# Reading a nanobody interface with an HPt domain

The starting design was a 125-residue nanobody against an HPt domain-containing protein from Collinsella sp. An2.

Target sequence: MSDRRRKPVDRAACEAAGIDVDEVLGRVLGREDVVERLFAAYLHDESVTKLGDALETGDLNAAERAAHALKGVSSNLAMETLSQMAVETLALVRAGDVKGARRLYPTLLDAHGRVVAAIS

Starting nanobody: EVQLVESGGGLVQPGGSLRLSCAASGVTSSRSLMGWFRQAPGKGREFVATHARGRKTVRTNYADSVKGRFTISRDNAGNSVYLQMNSLRAEDTAVYYCLFGPMDWGSELSDKDYWGQGTQVTVSS

A model of the two together, with the target as the first chain:
């Protein structure tokens, strides 16, 4: 990874990572500086890590809280691909299908990694 | 209030086919997760298939036990989801429940998942 400072919003990279840039810009009335700050805050979000930990230990209450938090933050930032996986995970956890949620997690983690790469 | 109406269940021989339908009413958004879970007697509820529709993307997901045999689809004009079930086996016998999960930003429907009353599928010779 390059040792460069965080760059302005890279529309092409973000769209390739499943981020709906027009949607998130619309929420902040076109203010790209606000989007940059919101994306920077996402880099510190722990929902994906907490979800992985909860699924590994079988703690369904913690998994539900983490999936719900991820759904909220990813939806607000128009990270559409990641948000869809958060909603899928939340439904699996709420139904008690831990095996299904664990099966989905590697794909969710990969989507998260692509988002982080696009906004870093 | 969101209401889900399932149909299409029934009795079928092994190797046969059924098509389940679920219509959602009371929905004001096109962004949502819809899908199917099932529950056999004495067992927990098991994931079958989901269809997530966002503004620009569609994503489907299947349980390993049904891949290649079941196909989920969705009516783009409405809030109906379908499950085409082919090559049915005795272990597919269960009550199938429709799921609706809203995905809207700040929707009054919020974080609640909605479930139908279920439709029975019985695979027996």
């Amino acid at each position: 990874m390059s040792d460069r400072r965080r760059k302005p919003v890279d529309r092409a990279a973000c769209e390739a990572a499943g981020i709906d840039v027009d949607e998130v810009l619309g929420r902040v009335l076109g203010r790209e500086d606000v989007v940059e700050r919101l994306f920077a805050a996402y880099l510190h979000d722990e929902s994906v890590t907490k979800l992985g930990d909860a699924l590994e230990t079988g703690d369904l209450n913690a998994a539900e809280r983490a999936a719900h938090a991820l759904k909220g933050v990813s939806s607000n930032l128009a990270m559409e691909t990641l948000s869809q996986m958060a909603v899928e995970t939340l439904a699996l956890v709420r139904a008690g299908d831990v095996k299904g949620a664990r099966r989905l997690y590697p794909t969710l983690l990969d989507a998260h990694g692509r988002v982080v790469a696009a906004i870093s | 209030e969101v209401q889900l109406v399932e149909s299409g269940g029934g009795l079928v021989q092994p190797g046969g086919s059924l098509r389940l339908s679920c219509a959602a009413s009371g929905v004001t958004s096109s962004r949502s997760l819809m899908g199917w879970f099932r529950q056999a007697p004495g067992k927990g509820r098991e994931f079958v298939a989901t269809h997530a529709r966002g503004r620009k993307t569609v994503r489907t997901n299947y349980a390993d036990s049904v891949k290649g045999r079941f196909t989920i689809s969705r009516d783009n004009a409405g809030n109906s989801v379908y499950l085409q079930m082919n090559s049915l086996r005795a272990e597919d016998t269960a009550v199938y429940y429709c799921l609706f999960g809203p995905m809207d930003w700040g929707s009054e429907l919020s974080d609640k998942d909605y479930w139908g009353q279920g439709t029975q599928v019985t695979v027996s010779s």

Numbering is sequential along each chain, not by an antibody scheme. The binder's CDR2 lay against the target's acidic E15, D20, E23 and E80, and along the helix bearing Q84 and E88. CDR3 reached target R27, H68, K71, S75 and R94, while framework F37 and F47 rested on target L92. Every structure and effect on binding here was computed, not measured.

## CDR3 and the face around target S75

The first mutant, M103D with W105P, was predicted to move binding upward. Binder M103 had packed against target Q84 and V87. Aspartate kept the V87 contact and added hydrogen bonds to target S75 and S83, whose hydroxyls plausibly suit a short polar partner. Proline covered target R27, S75 and N76, as the larger tryptophan had. This pair became the current lead.

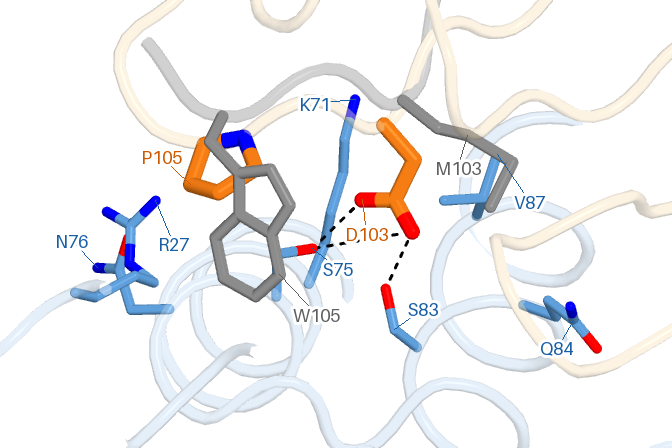
M103D and W105P near target S75, S83 and V87, with old side chains gray, new ones orange and target residues blue. Dashes in these pictures mark polar contacts in a single prediction; the text goes by what most predictions agree on, which may be fewer bonds.

## CDR1, CDR2 and the acidic patch

Following R31K, A52S and T57V, the modelled complex was more stable. Binder K31 formed salt bridges with target E23 and E80, where arginine had bridged only E23. S52 added a hydrogen bond to target E88. V57 traded side-chain hydrogen bonds to target E80 and Q84 for packing, and its backbone bonded to both. All three were carried into the current lead, their separate contributions unknown.

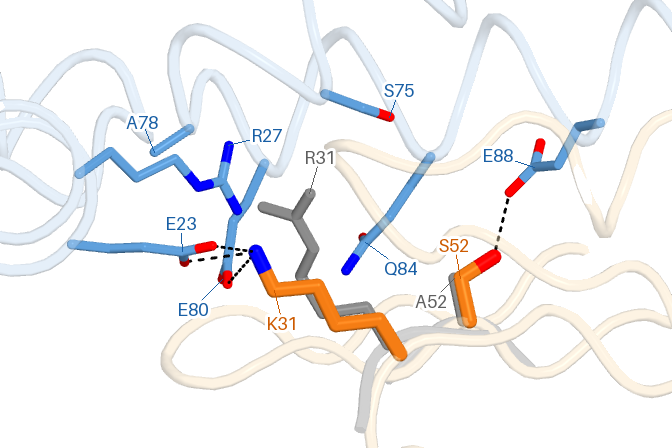
R31K and A52S near target E23, E80, Q84 and E88.

With G54E, R59Y and P102S, the binder was expected to bind far less tightly than the current lead. No reliable pose emerged. Tyrosine could not replace binder R59's salt bridge to target E88, and E54 may have brought negative charge too near target E80.

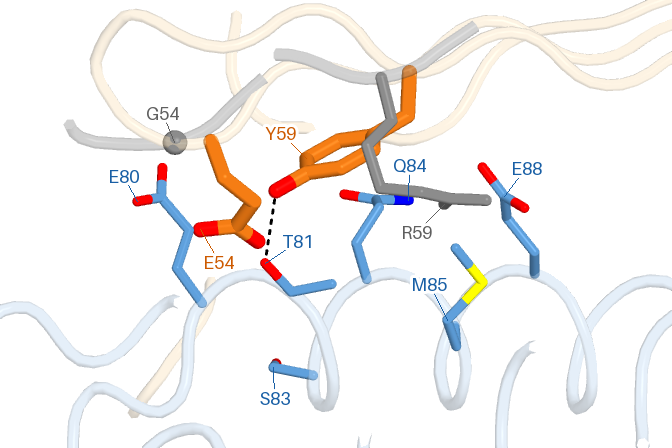
R59Y and G54E near target E80, M85 and E88.

For the G54H, R55K and P105H mutant, the predicted interface was far poorer. Binder H54 gained contact with target E80, S83 and Q84, and H105 hydrogen-bonded to target R27 but left S75 and N76. K55 kept its salt bridges yet lost its backbone bond to target E80, and binder K56 lost its bridges to target E15 and D20. Filling the space at 54 may have displaced the loop.

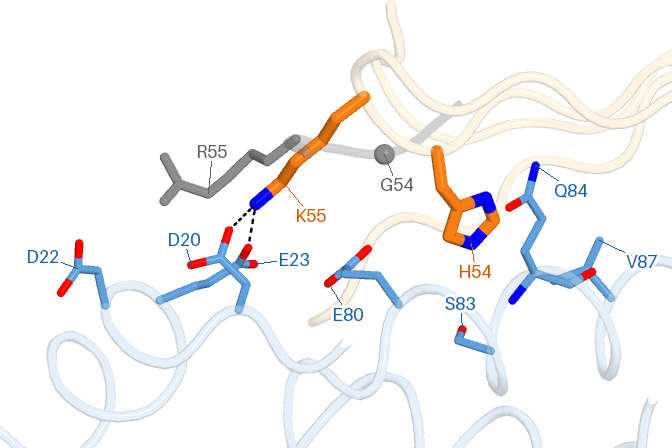
R55K and G54H near target D20, E23, E80 and Q84.

T50I, V57P and R59P gave a much worse predicted binder, with no trustworthy pose. Proline lacks a backbone NH and restricts the chain, so two of them may have disrupted binder V57's backbone bonds to target E80 and Q84. The bridge from binder R59 to target E88 was also forfeited.

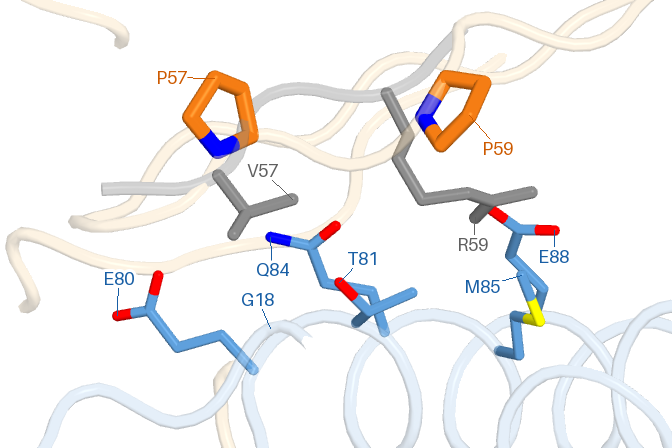
R59P and V57P, laid onto the earlier design's pose, near target E80, Q84 and E88.

S52T with K56W was predicted to reduce affinity relative to the current lead. Binder T52 kept the hydrogen bond to target E88. W56 packed against target E15 and D20 but gave up lysine's salt bridges to E15, D20 and D22, suggesting that bulk could not substitute for charge.

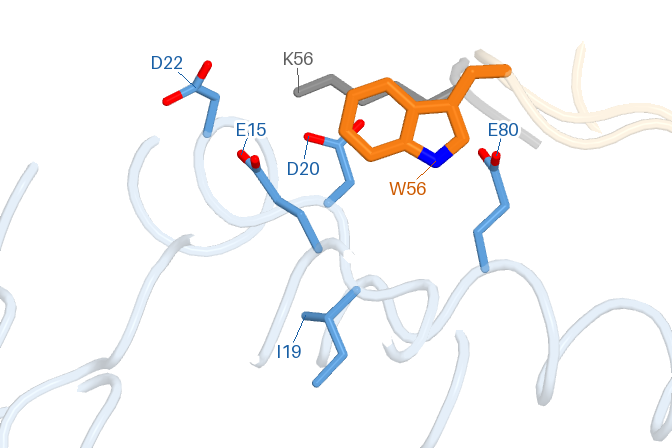
K56W near target E15, D20 and D22.

T50S, K56R and S110I left computed binding about level. Binder R56 reproduced all three salt bridges, consistent with a need for positive charge. Position 50 still only grazed target E88, and I110 lost a backbone bond to target K71 at no evident cost. The current lead stayed.

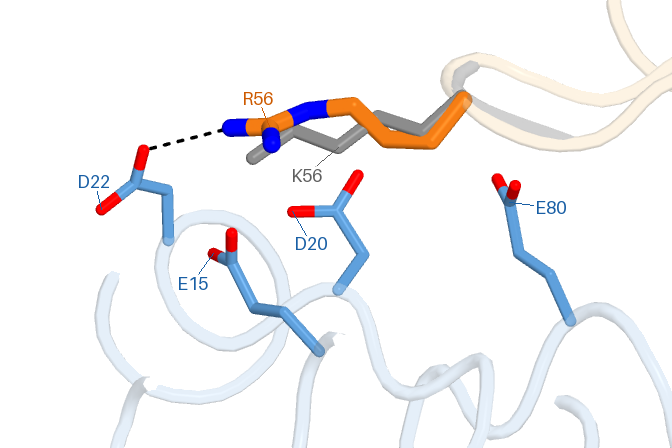
K56R near target E15, D20 and D22.

Following S52I and G54P, the complex was predicted to be far less stable, and its pose was uncertain. Isoleucine lacks the hydroxyl that binder S52 offered target E88, while proline may have forbidden a loop shape that glycine allowed.

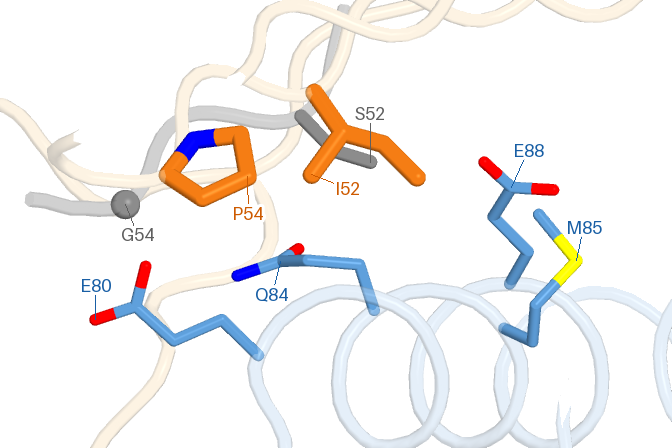
S52I and G54P near target Q84 and E88.

With S52K, V57Y and P102W, the binder was expected to hold the target much less tightly. Binder K52 left target E88 to bridge E80, and Y57 moved from target E80 and Q84 to E15 and D20. W102 kept its backbone bond to target K71, but binder F47 lost target L92 and D97. The larger side chains seemingly shifted the whole binder.

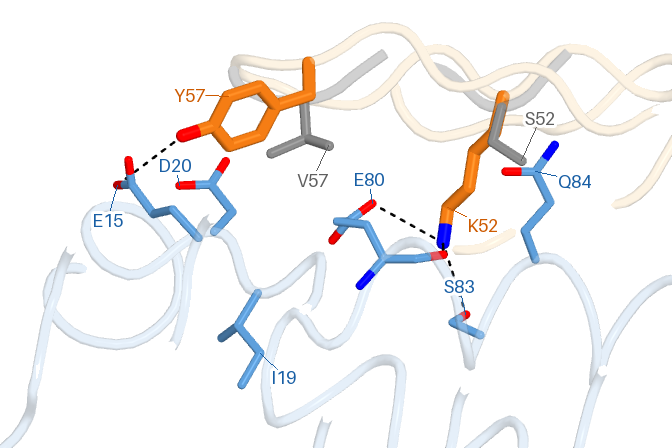
V57Y and S52K near target E15, D20 and E80, with the old binder laid onto the new pose.

## The loops along target E80 to R94

For the R53K, G101F and S110D mutant, the modelled interface bound about as well as the current lead's. Binder F101 added packing against target V87, L90 and A91, while K53, like arginine, only brushed target Q84. D110 lost its bond to target K71, as did binder P102, though binder D103 and D111 gained salt bridges to it. Gains and losses may have cancelled, and the mutant was not kept.

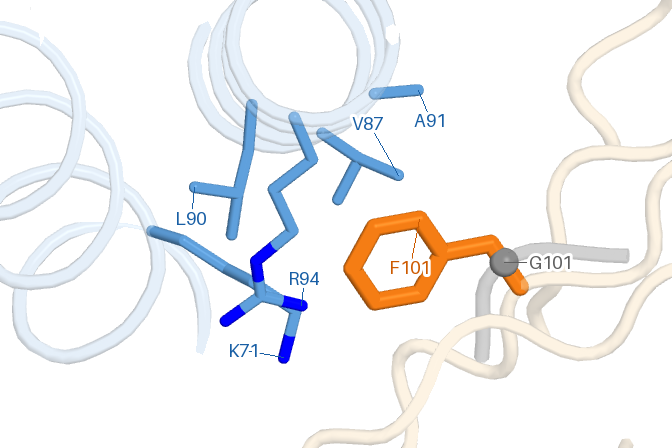
G101F near target V87, L90 and A91.

K31R, G54M and D103S made a far worse binder in the prediction. Binder S103 lost aspartate's hydrogen bonds to target S75 and S83, and R31 bridged target D20 in place of E23. M54 packed against target Q84, while binder F37 lost target L92, hinting again at displacement.

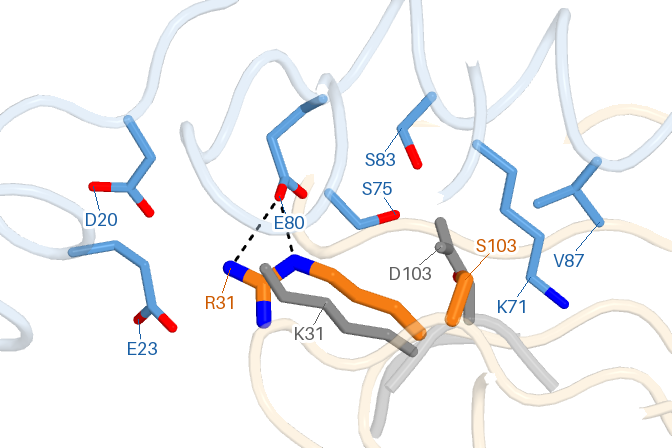
D103S and K31R near target D20, E23, S75 and S83.

Together, K31S, R55S and G106Y were predicted to lower affinity. Binder S31 made no lasting contact, and S55 hydrogen-bonded to target D20 and E80 but could not form salt bridges. Y106 took over packing against target R27 from binder P105. Removing two positive charges from the acidic patch was the likeliest cost.

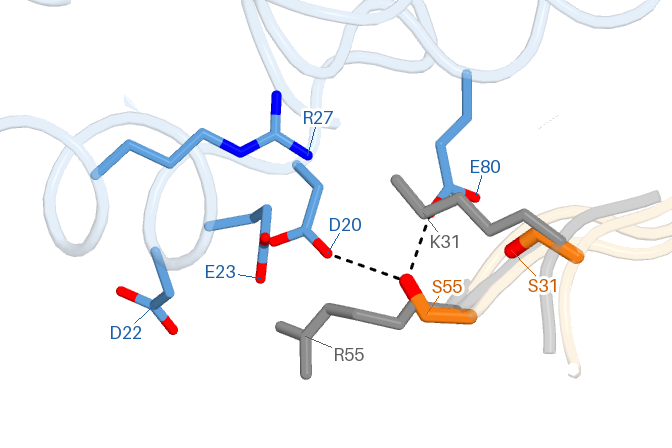
R55S and K31S near target D20, E23 and E80.

L33F, S52N and G101R sent computed binding downward. Binder F33 extended its packing to target A91, and N52 added bonds to target Q84. However, R101 sat near the like-charged target R94, and binder K31 lost both salt bridges, either of which could have outweighed the gains.

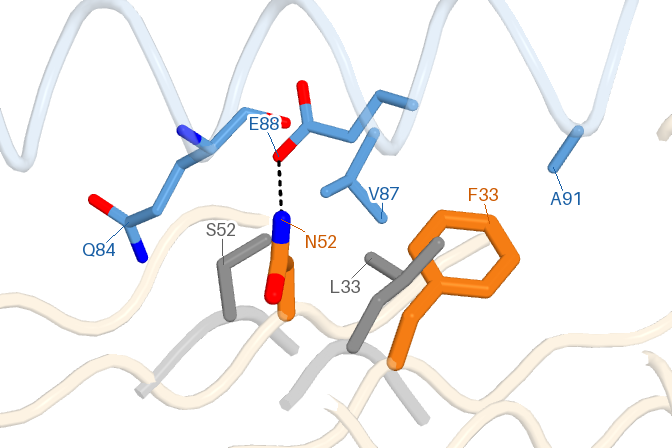
S52N and L33F near target Q84, E88 and A91.

Following L33T, S52W and G54Y, the modelled complex was much less stable and had no dependable pose. Threonine offered less surface than binder L33 had laid on target V87 and E88, and two aromatic side chains probably crowded the helix around target Q84.

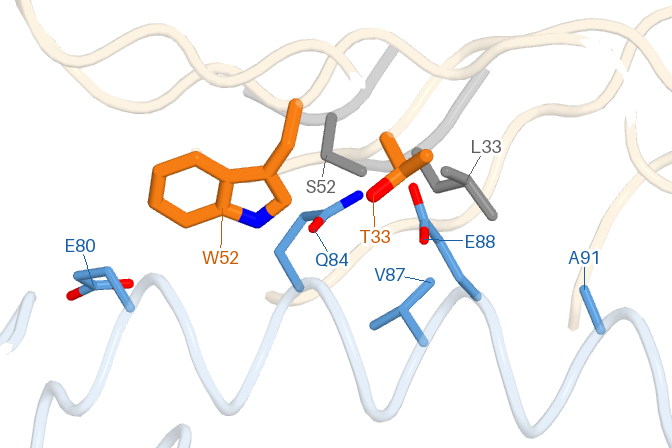
S52W and L33T near target Q84, V87 and E88.

With G54V, G101S and D111E, binding was expected to be far weaker. Binder V54 packed against target E80 and Q84, and S101 only skimmed target V87. E111 kept the hydrogen bond to target H68 but lost the backbone bond to R94. Binder F37 and F47 lost target L92 and D97, respectively. Every mutant that replaced G54 fared far worse, implicating that position, although it was never changed alone.

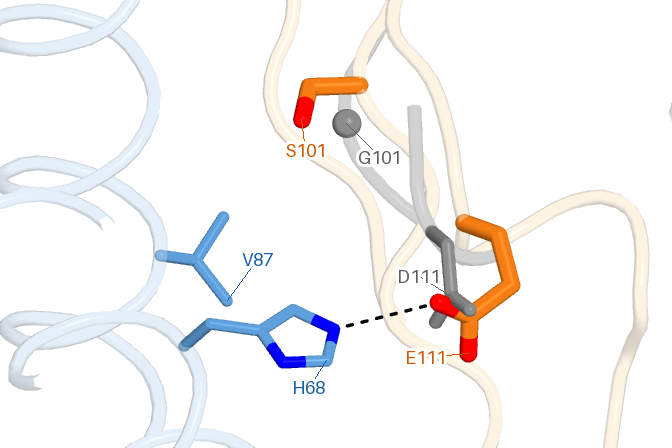
D111E and G101S near target H68 and V87.

## The whole interface

The best design was the second mutant, carrying R31K, A52S, T57V, M103D and W105P. It had a confidently modelled interface and was predicted to bind far better than the start.

Final nanobody: EVQLVESGGGLVQPGGSLRLSCAASGVTSSKSLMGWFRQAPGKGREFVATHSRGRKVVRTNYADSVKGRFTISRDNAGNSVYLQMNSLRAEDTAVYYCLFGPDDPGSELSDKDYWGQGTQVTVSS

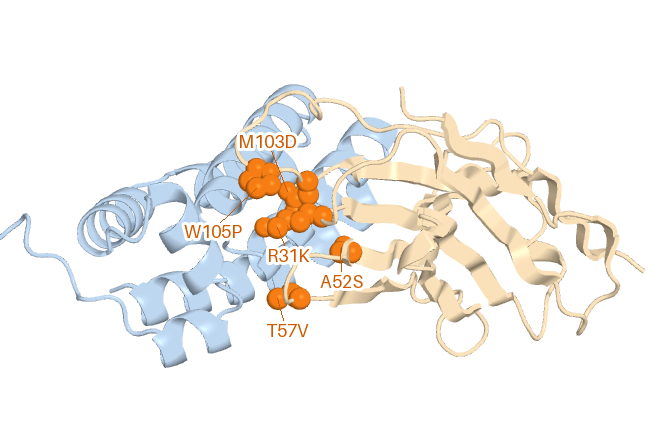
The final complex, with the target pale blue, the binder pale orange and side chains that differ from the start as orange spheres.

The predictions favored positive side chains at binder 31, 55 and 56 against the target's acidic patch, with lysine or arginine serving at 56, and R59 against target E88. Along the central helix they favored a small serine at binder 52, glycine at 54 and a valine at 57 whose backbone could bond to target E80 and Q84. In CDR3, they favored D103 facing target S75 and S83, a compact P105, and D111 and D113 reaching target H68 and R94. Binder L33, F37 and F47 supplied nonpolar packing on target V87, L92 and A95.

Because mutations came in groups, these preferences are inferences. The changes to avoid appeared to be bulk at binder 52, any side chain at 54, prolines in CDR2, loss of positive charge at the acidic patch, and added positive charge beside target R94.